Biochemist: The target is a DUF7668 domain-containing protein from an unclassified Pseudomonas, with this sequence: MDVDPPLQQQIRELVNALVTADYATLCAEGWLGRLRQDDVQLCLHEYGATLVAPPPAFIDSIERYAYQDGSGLHLDVPLWTAEEGLSDLTLSLQVLFEGDRPQLQMLDLHVL

The starting binder is a nanobody: EVQLVESGGGLVQAGGSLRLSCVASGITISDNIMAWYRQPPGNERDWVATIWDGWLFYADSVKGRFTVSRDNAKNTLYLQMNSLEPEDTATYYCWDFDNAIWGQGTLVTVSS

Where do they meet?

Structural biologist: The target offers helix residues L7, Q8 and I11, a strand surface around R64, A66, L73 and L75, and loops at Y67 to G70 and F97 to P102. Nanobody positions are numbered sequentially, without an antibody scheme. Every structure and binding effect here is computed, not measured.

Biochemist: With the starting nanobody as the parent, what does F57L do?

Structural biologist: F57, in CDR2, lies against target R64, A66 and L73. Leucine is predicted to diminish binding. The mutant has no reliable pose, so I can only infer that the smaller side chain covers this patch less well in this parent.

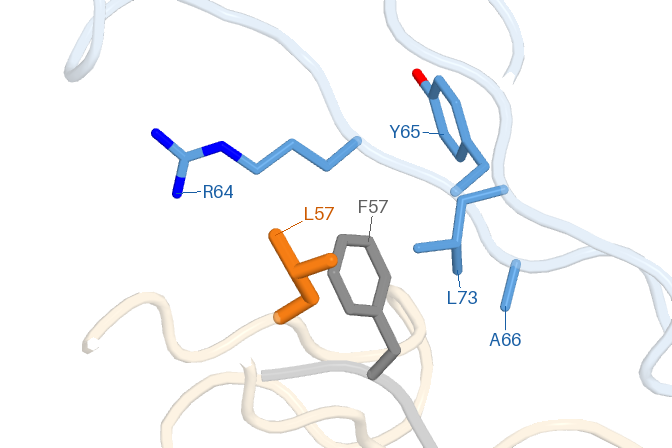
F57L beside target R64, Y65, A66 and L73, with the old side chain gray, the new one orange and target residues blue. Dashes in these pictures mark polar contacts in a single prediction; the text goes by what most predictions agree on, which may be fewer bonds.

Biochemist: And F57H+D98V+N99L?

Structural biologist: This replaces the same ring, plus two CDR3 residues with no lasting target contact. The combination is predicted to be harmful, and its placement is uncertain. Histidine may be too polar beside target L73, but any of the mutations could contribute.

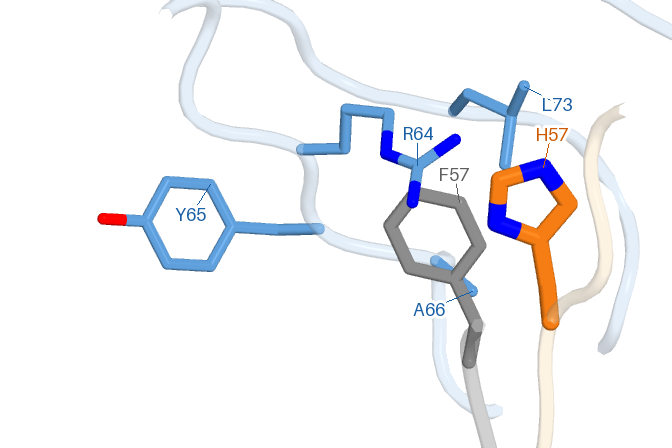
F57H with target R64, Y65, A66 and L73.

Biochemist: What about W55F?

Structural biologist: W55, in CDR2, touches target I59, I62 and R64. Phenylalanine is predicted to diminish binding. No dependable pose emerges; probably a single ring cannot fill the space that tryptophan occupies.

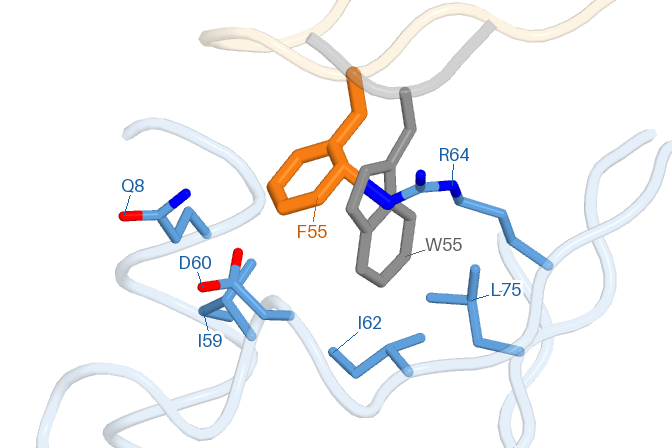
W55F among target Q8, I59, I62, R64 and L75.

Biochemist: Does removing a charge with D31N matter?

Structural biologist: D31, in CDR1, rests on target P6. The mutation is predicted to be harmless but no improvement, so the parent stays. N31 has no steady contact, while binder W55 picks up target L75. The P6 contact may contribute little.

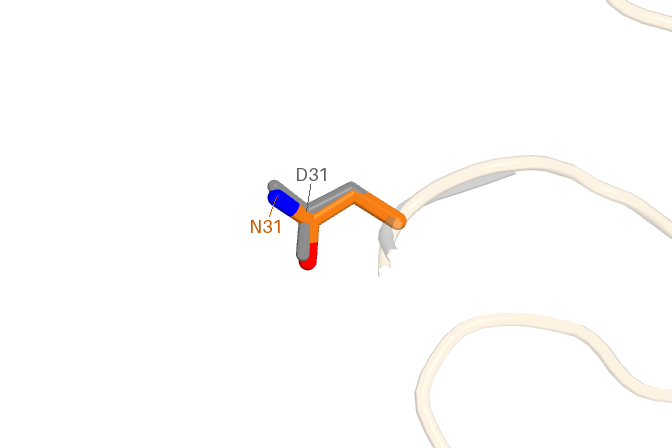
D31N with the binders superimposed and no target residue close enough to draw.

Biochemist: What happens with F57Y?

Structural biologist: It adds a hydroxyl to the ring lying on target R64, A66 and L73, and is predicted to be harmful. The pose is unresolved, though the added length or polarity could sit poorly on this patch.

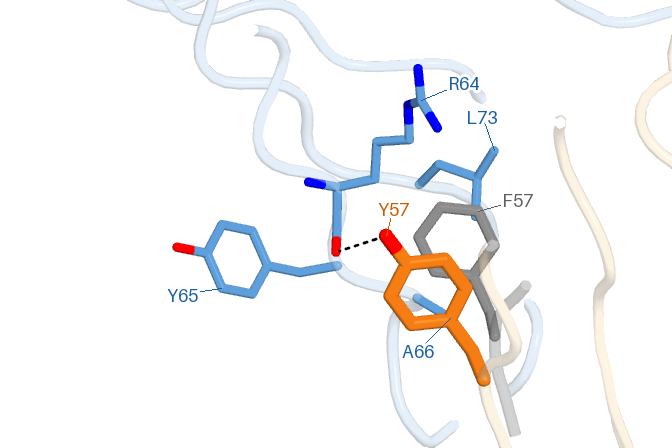
F57Y next to target R64, Y65, A66 and L73.

Biochemist: And I33T, in CDR1?

Structural biologist: I33 contacts target L7 and F97. Threonine is predicted to diminish binding and leaves no trustworthy pose. A shorter, more polar side chain is presumably a poor partner for those hydrophobic residues.

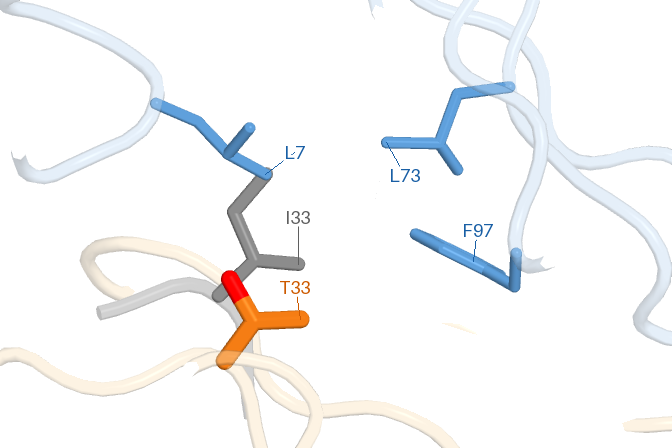
I33T near target L7, L73 and F97.

Biochemist: How does W52V fare?

Structural biologist: W52, in CDR2, sits against target I11 and L75. Valine is predicted to boost binding greatly, and this mutant becomes the parent. The nanobody shifts, with V52 meeting target L7 and F97. Binder W55 reaches target L75, binder W47 touches target D69, and binder Y37 hydrogen-bonds to the backbone of that aspartate. The bulky tryptophan may have been preventing a better overall fit.

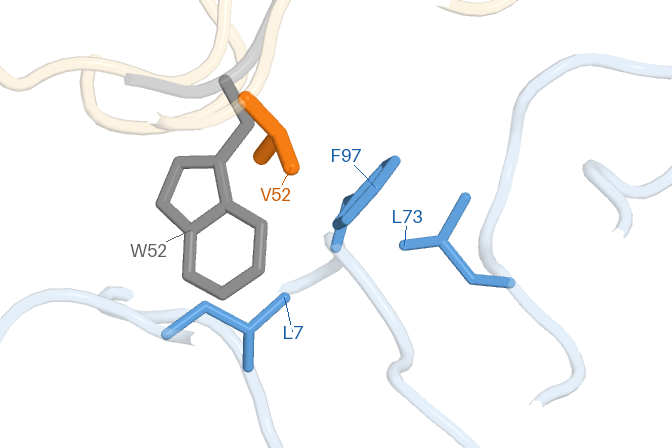
W52V with target L7, L73 and F97, the binders superimposed.

Biochemist: What about F97Y, in the nanobody's CDR3?

Structural biologist: Binder F97 touches the target's own F97. Tyrosine is predicted to be helpful and is carried forward. It keeps that contact and hydrogen-bonds to the backbone of target G70, so the hydroxyl probably adds a polar anchor without sacrificing packing. The backbones of binder D53 and D60 also bond to target Q8 and Q68, respectively, and binder W47 meets Q68, although binder Y37 loses its bond.

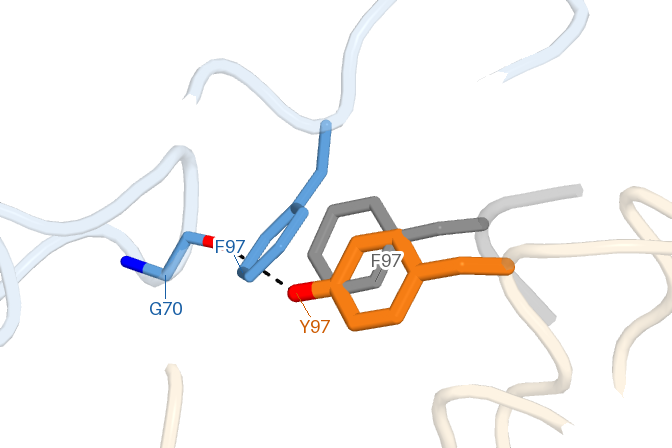
Binder F97Y beside target G70 and F97.

Biochemist: What does D53Y+L56T+A100K do?

Structural biologist: D53, in CDR2, touches target P6 and Q8 and hydrogen-bonds with L7 and Q8; binder L56 and A100 have no steady partners. The set is predicted to boost binding and gives the new parent. Y53 keeps the packing without those bonds, T56 stays unengaged, and K100 bonds to the backbone of target G99. Binder Y97 trades target G70 for the backbones of E98 and G99, while binder D60 adds a bond to target Q68 and binder I33 loses target P102. Better engagement of the loop around G99 may explain the gain, but no single mutation can take the credit.

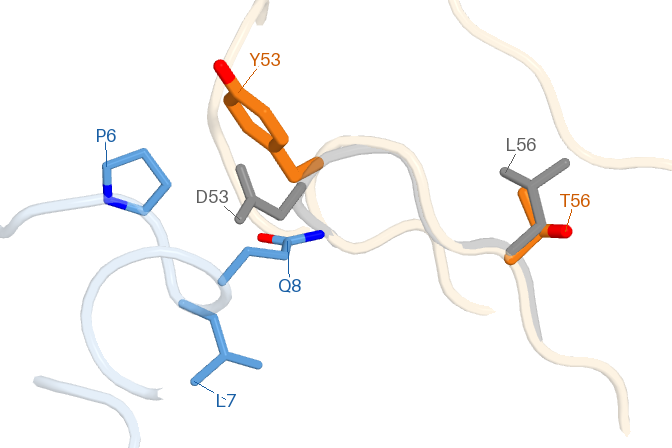
D53Y+L56T with target P6, L7 and Q8.

Biochemist: How does D31N behave in this parent?

Structural biologist: D31 now lacks a steady target contact. Asparagine is predicted to leave binding about the same and is not kept. N31 is equally unengaged, which probably explains it, although some packing around binder V52 and Y53 rearranges.

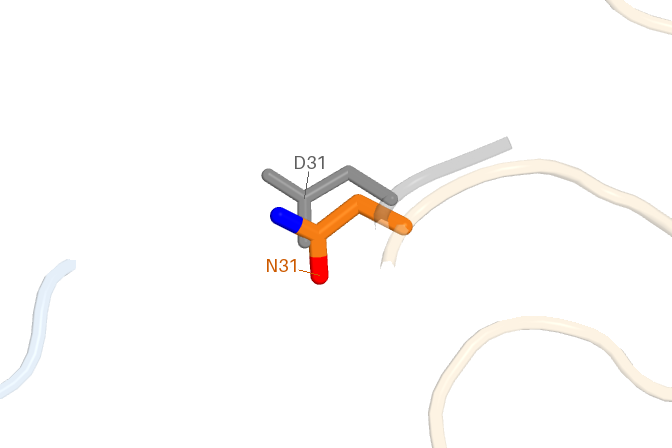
D31N, with no target residue near enough to show.

Biochemist: And Y53D+G54S+Y97F?

Structural biologist: Y53 lies on target P6 and Q8, and G54 only grazes Q8. Y97 contacts target F97, R101 and P102 and bonds to the backbones of E98, G99 and R101. Together the mutations are predicted to be harmful. D53 and S54 both hydrogen-bond to target Q8, but binder F97 retains only its contact with target F97, and binder D60 loses a bond to target Q68. Losing the tyrosine's loop bonds is a plausible cause, though this mutant does not isolate it.

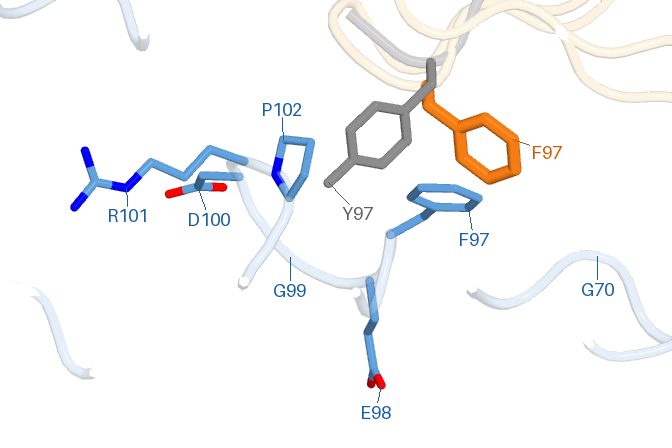
Binder Y97F with target G70 and F97 through P102.

Biochemist: What about a flexible side chain, F57M?

Structural biologist: F57 now spans target R64, Y65, A66 and L73. Methionine is predicted to diminish binding. It keeps A66 and L73 but gives up R64 and Y65, and binder V52 and Y53 lose target L7 and Q8, respectively. Hydrophobicity alone seems insufficient here.

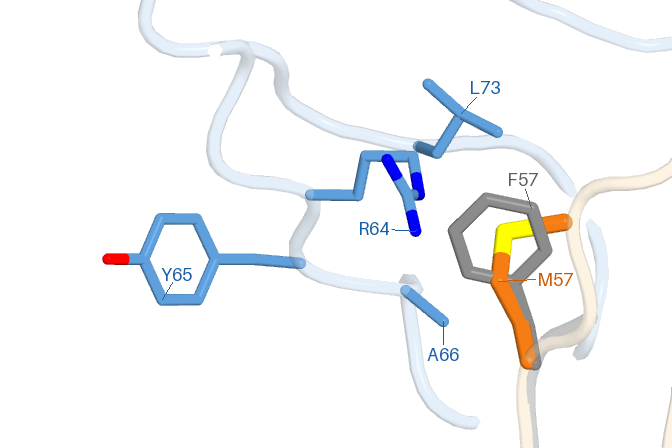
F57M against target R64, Y65, A66 and L73.

Biochemist: And F57L in this parent?

Structural biologist: It replaces the same ring across target R64, Y65, A66 and L73. This time leucine is predicted to be harmless, though with no gain, so F57 stays. L57 holds target R64 and L73, and binder I33 gains target P102. Keeping R64 may distinguish leucine from methionine, and contacts acquired since the start may cushion the loss of the ring.

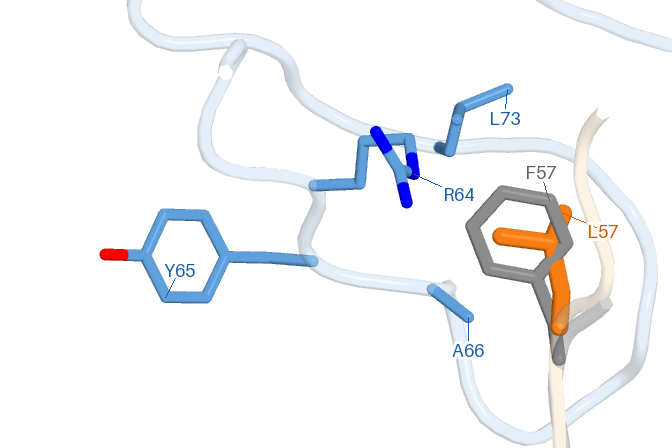
F57L against target R64, Y65, A66 and L73.

Biochemist: How does I33Q+F57Y+Y97H fare?

Structural biologist: I33 touches target F97, binder F57 covers the target's strand patch, and binder Y97 grips the target's F97 to P102 loop. The combination is predicted to be very harmful, with no reliable pose. It probably disturbs several anchors at once, and their shares cannot be separated.

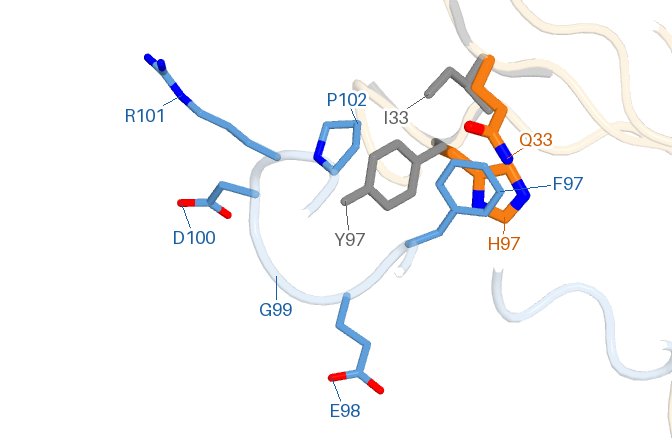
Y97H+I33Q superimposed on the parent, with target F97 through P102.

Biochemist: What comes of Y53I+F57H+A59S?

Structural biologist: Y53 touches target P6 and Q8, binder F57 covers the strand patch, and binder A59, also in CDR2, just brushes target Q68. This mutant is predicted to diminish binding sharply and cannot be placed with confidence. Both mutants containing H57 fare poorly, consistent with a nonpolar preference there, but both carry other mutations.

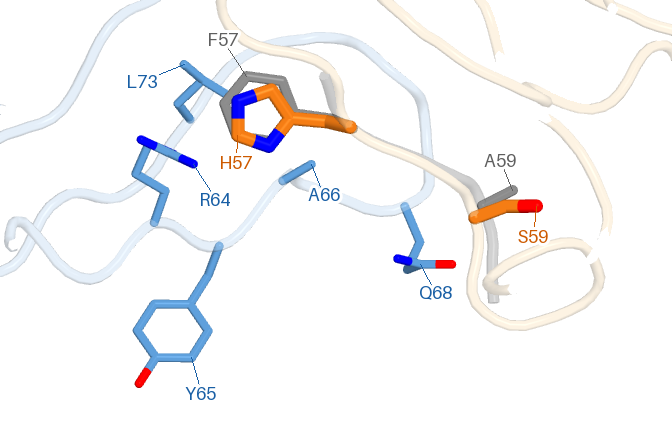
F57H+A59S with target R64, Y65, A66, Q68 and L73.

Biochemist: What does W55A do?

Structural biologist: W55 now contacts target Q8, I11, R64, L73 and L75. Alanine is predicted to diminish binding severely. No convincing pose remains; presumably a methyl group cannot bridge helix and strands as the indole does.

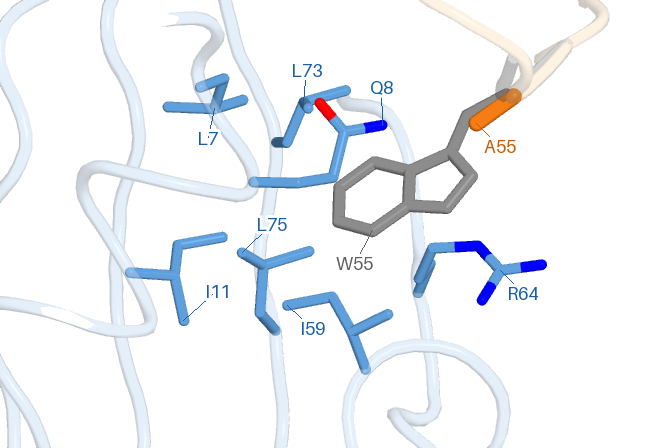
W55A superimposed on the parent, with target Q8, I11, R64, L73 and L75.

Biochemist: And I33T in this parent?

Structural biologist: I33 rests on target F97. Threonine is predicted to be very harmful. It still touches F97, but binder Y53 loses target P6, binder W55 loses target Q8, and binder Y97 swaps a backbone bond from target E98 to G70. Isoleucine's nonpolar bulk may help seat the surrounding interface.

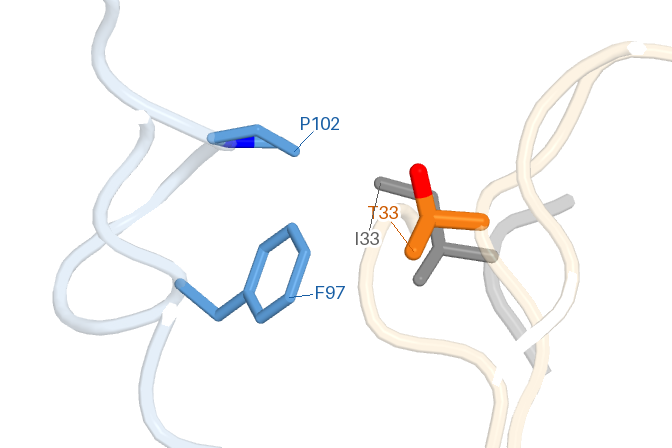
I33T beside target F97 and P102.

Biochemist: What about I33V?

Structural biologist: That trims one carbon from the side chain touching target F97, and is predicted to diminish binding. V33 keeps the contact, while binder W55 gains target L7 and binder D60 loses a bond to target Q68. The contacts do not clearly explain the result, but size seems to matter even without added polarity.

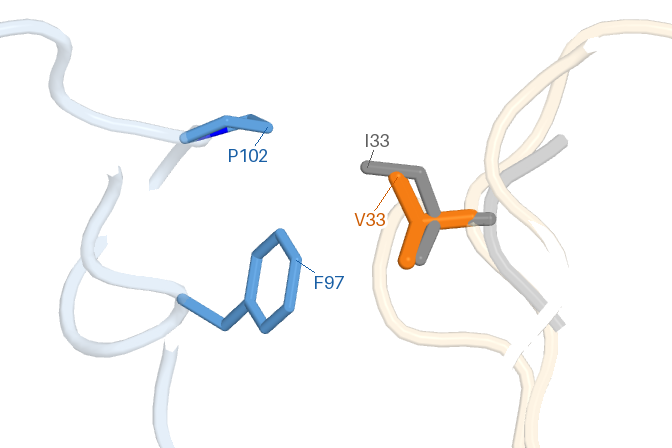
I33V beside target F97 and P102.

Biochemist: And W55F in this parent?

Structural biologist: W55 bridges target Q8 and I11 to R64, L73 and L75. Phenylalanine is predicted to be very harmful, and the pose becomes uncertain. Aromatic character apparently cannot replace the full indole.

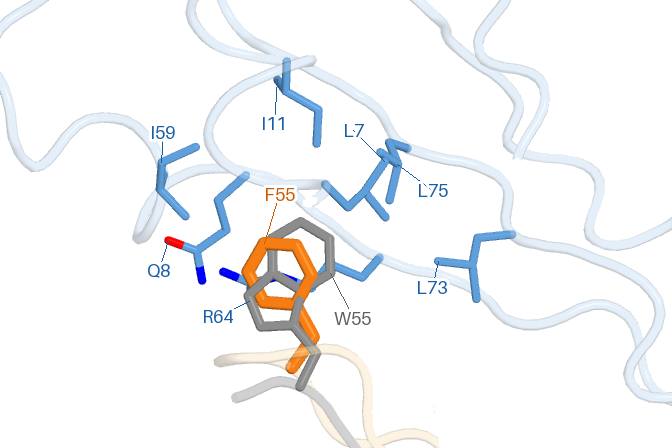
W55F among target Q8, I11, R64, L73 and L75.

Biochemist: Which design is best overall?

Structural biologist: The one carrying W52V+D53Y+L56T+F97Y+A100K. It has a confidently modelled interface and is predicted to bind far better than the start: EVQLVESGGGLVQAGGSLRLSCVASGITISDNIMAWYRQPPGNERDWVATIVYGWTFYADSVKGRFTVSRDNAKNTLYLQMNSLEPEDTATYYCWDYDNKIWGQGTLVTVSS

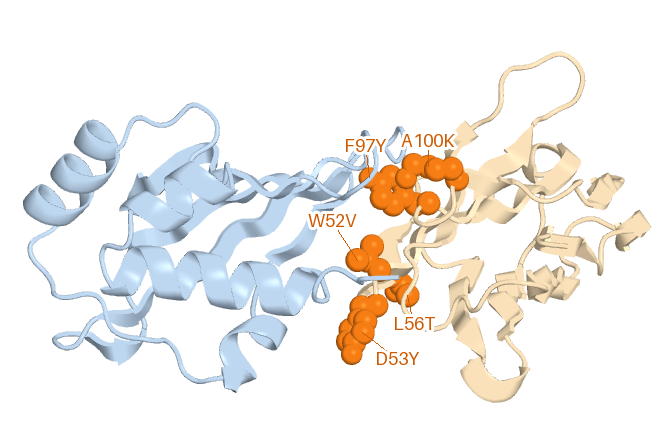
The whole final complex, with the target pale blue, the binder pale orange and side chains that differ from the start as orange spheres.

Biochemist: So what does this target want from a binder?

Structural biologist: The predictions favor a closely fitted hydrophobic center: tryptophan at 55 between the target's helix and strands, a compact valine at 52 against target L7, and isoleucine at 33 against target F97. At 57 they favor phenylalanine over target R64 and L73, with leucine tolerated only in the later parent.

Around that center, they favor tyrosine at 97, which both packs and hydrogen-bonds to target loop backbone. The binder's framework residues W47 and D60 engage the target's loop around Q68. Binder Y53 and K100 also make contacts, though their benefit is predicted only as a set with T56.

They argue against bulky tryptophan at 52, smaller side chains at 33 or 55, and methionine or polar rings at 57.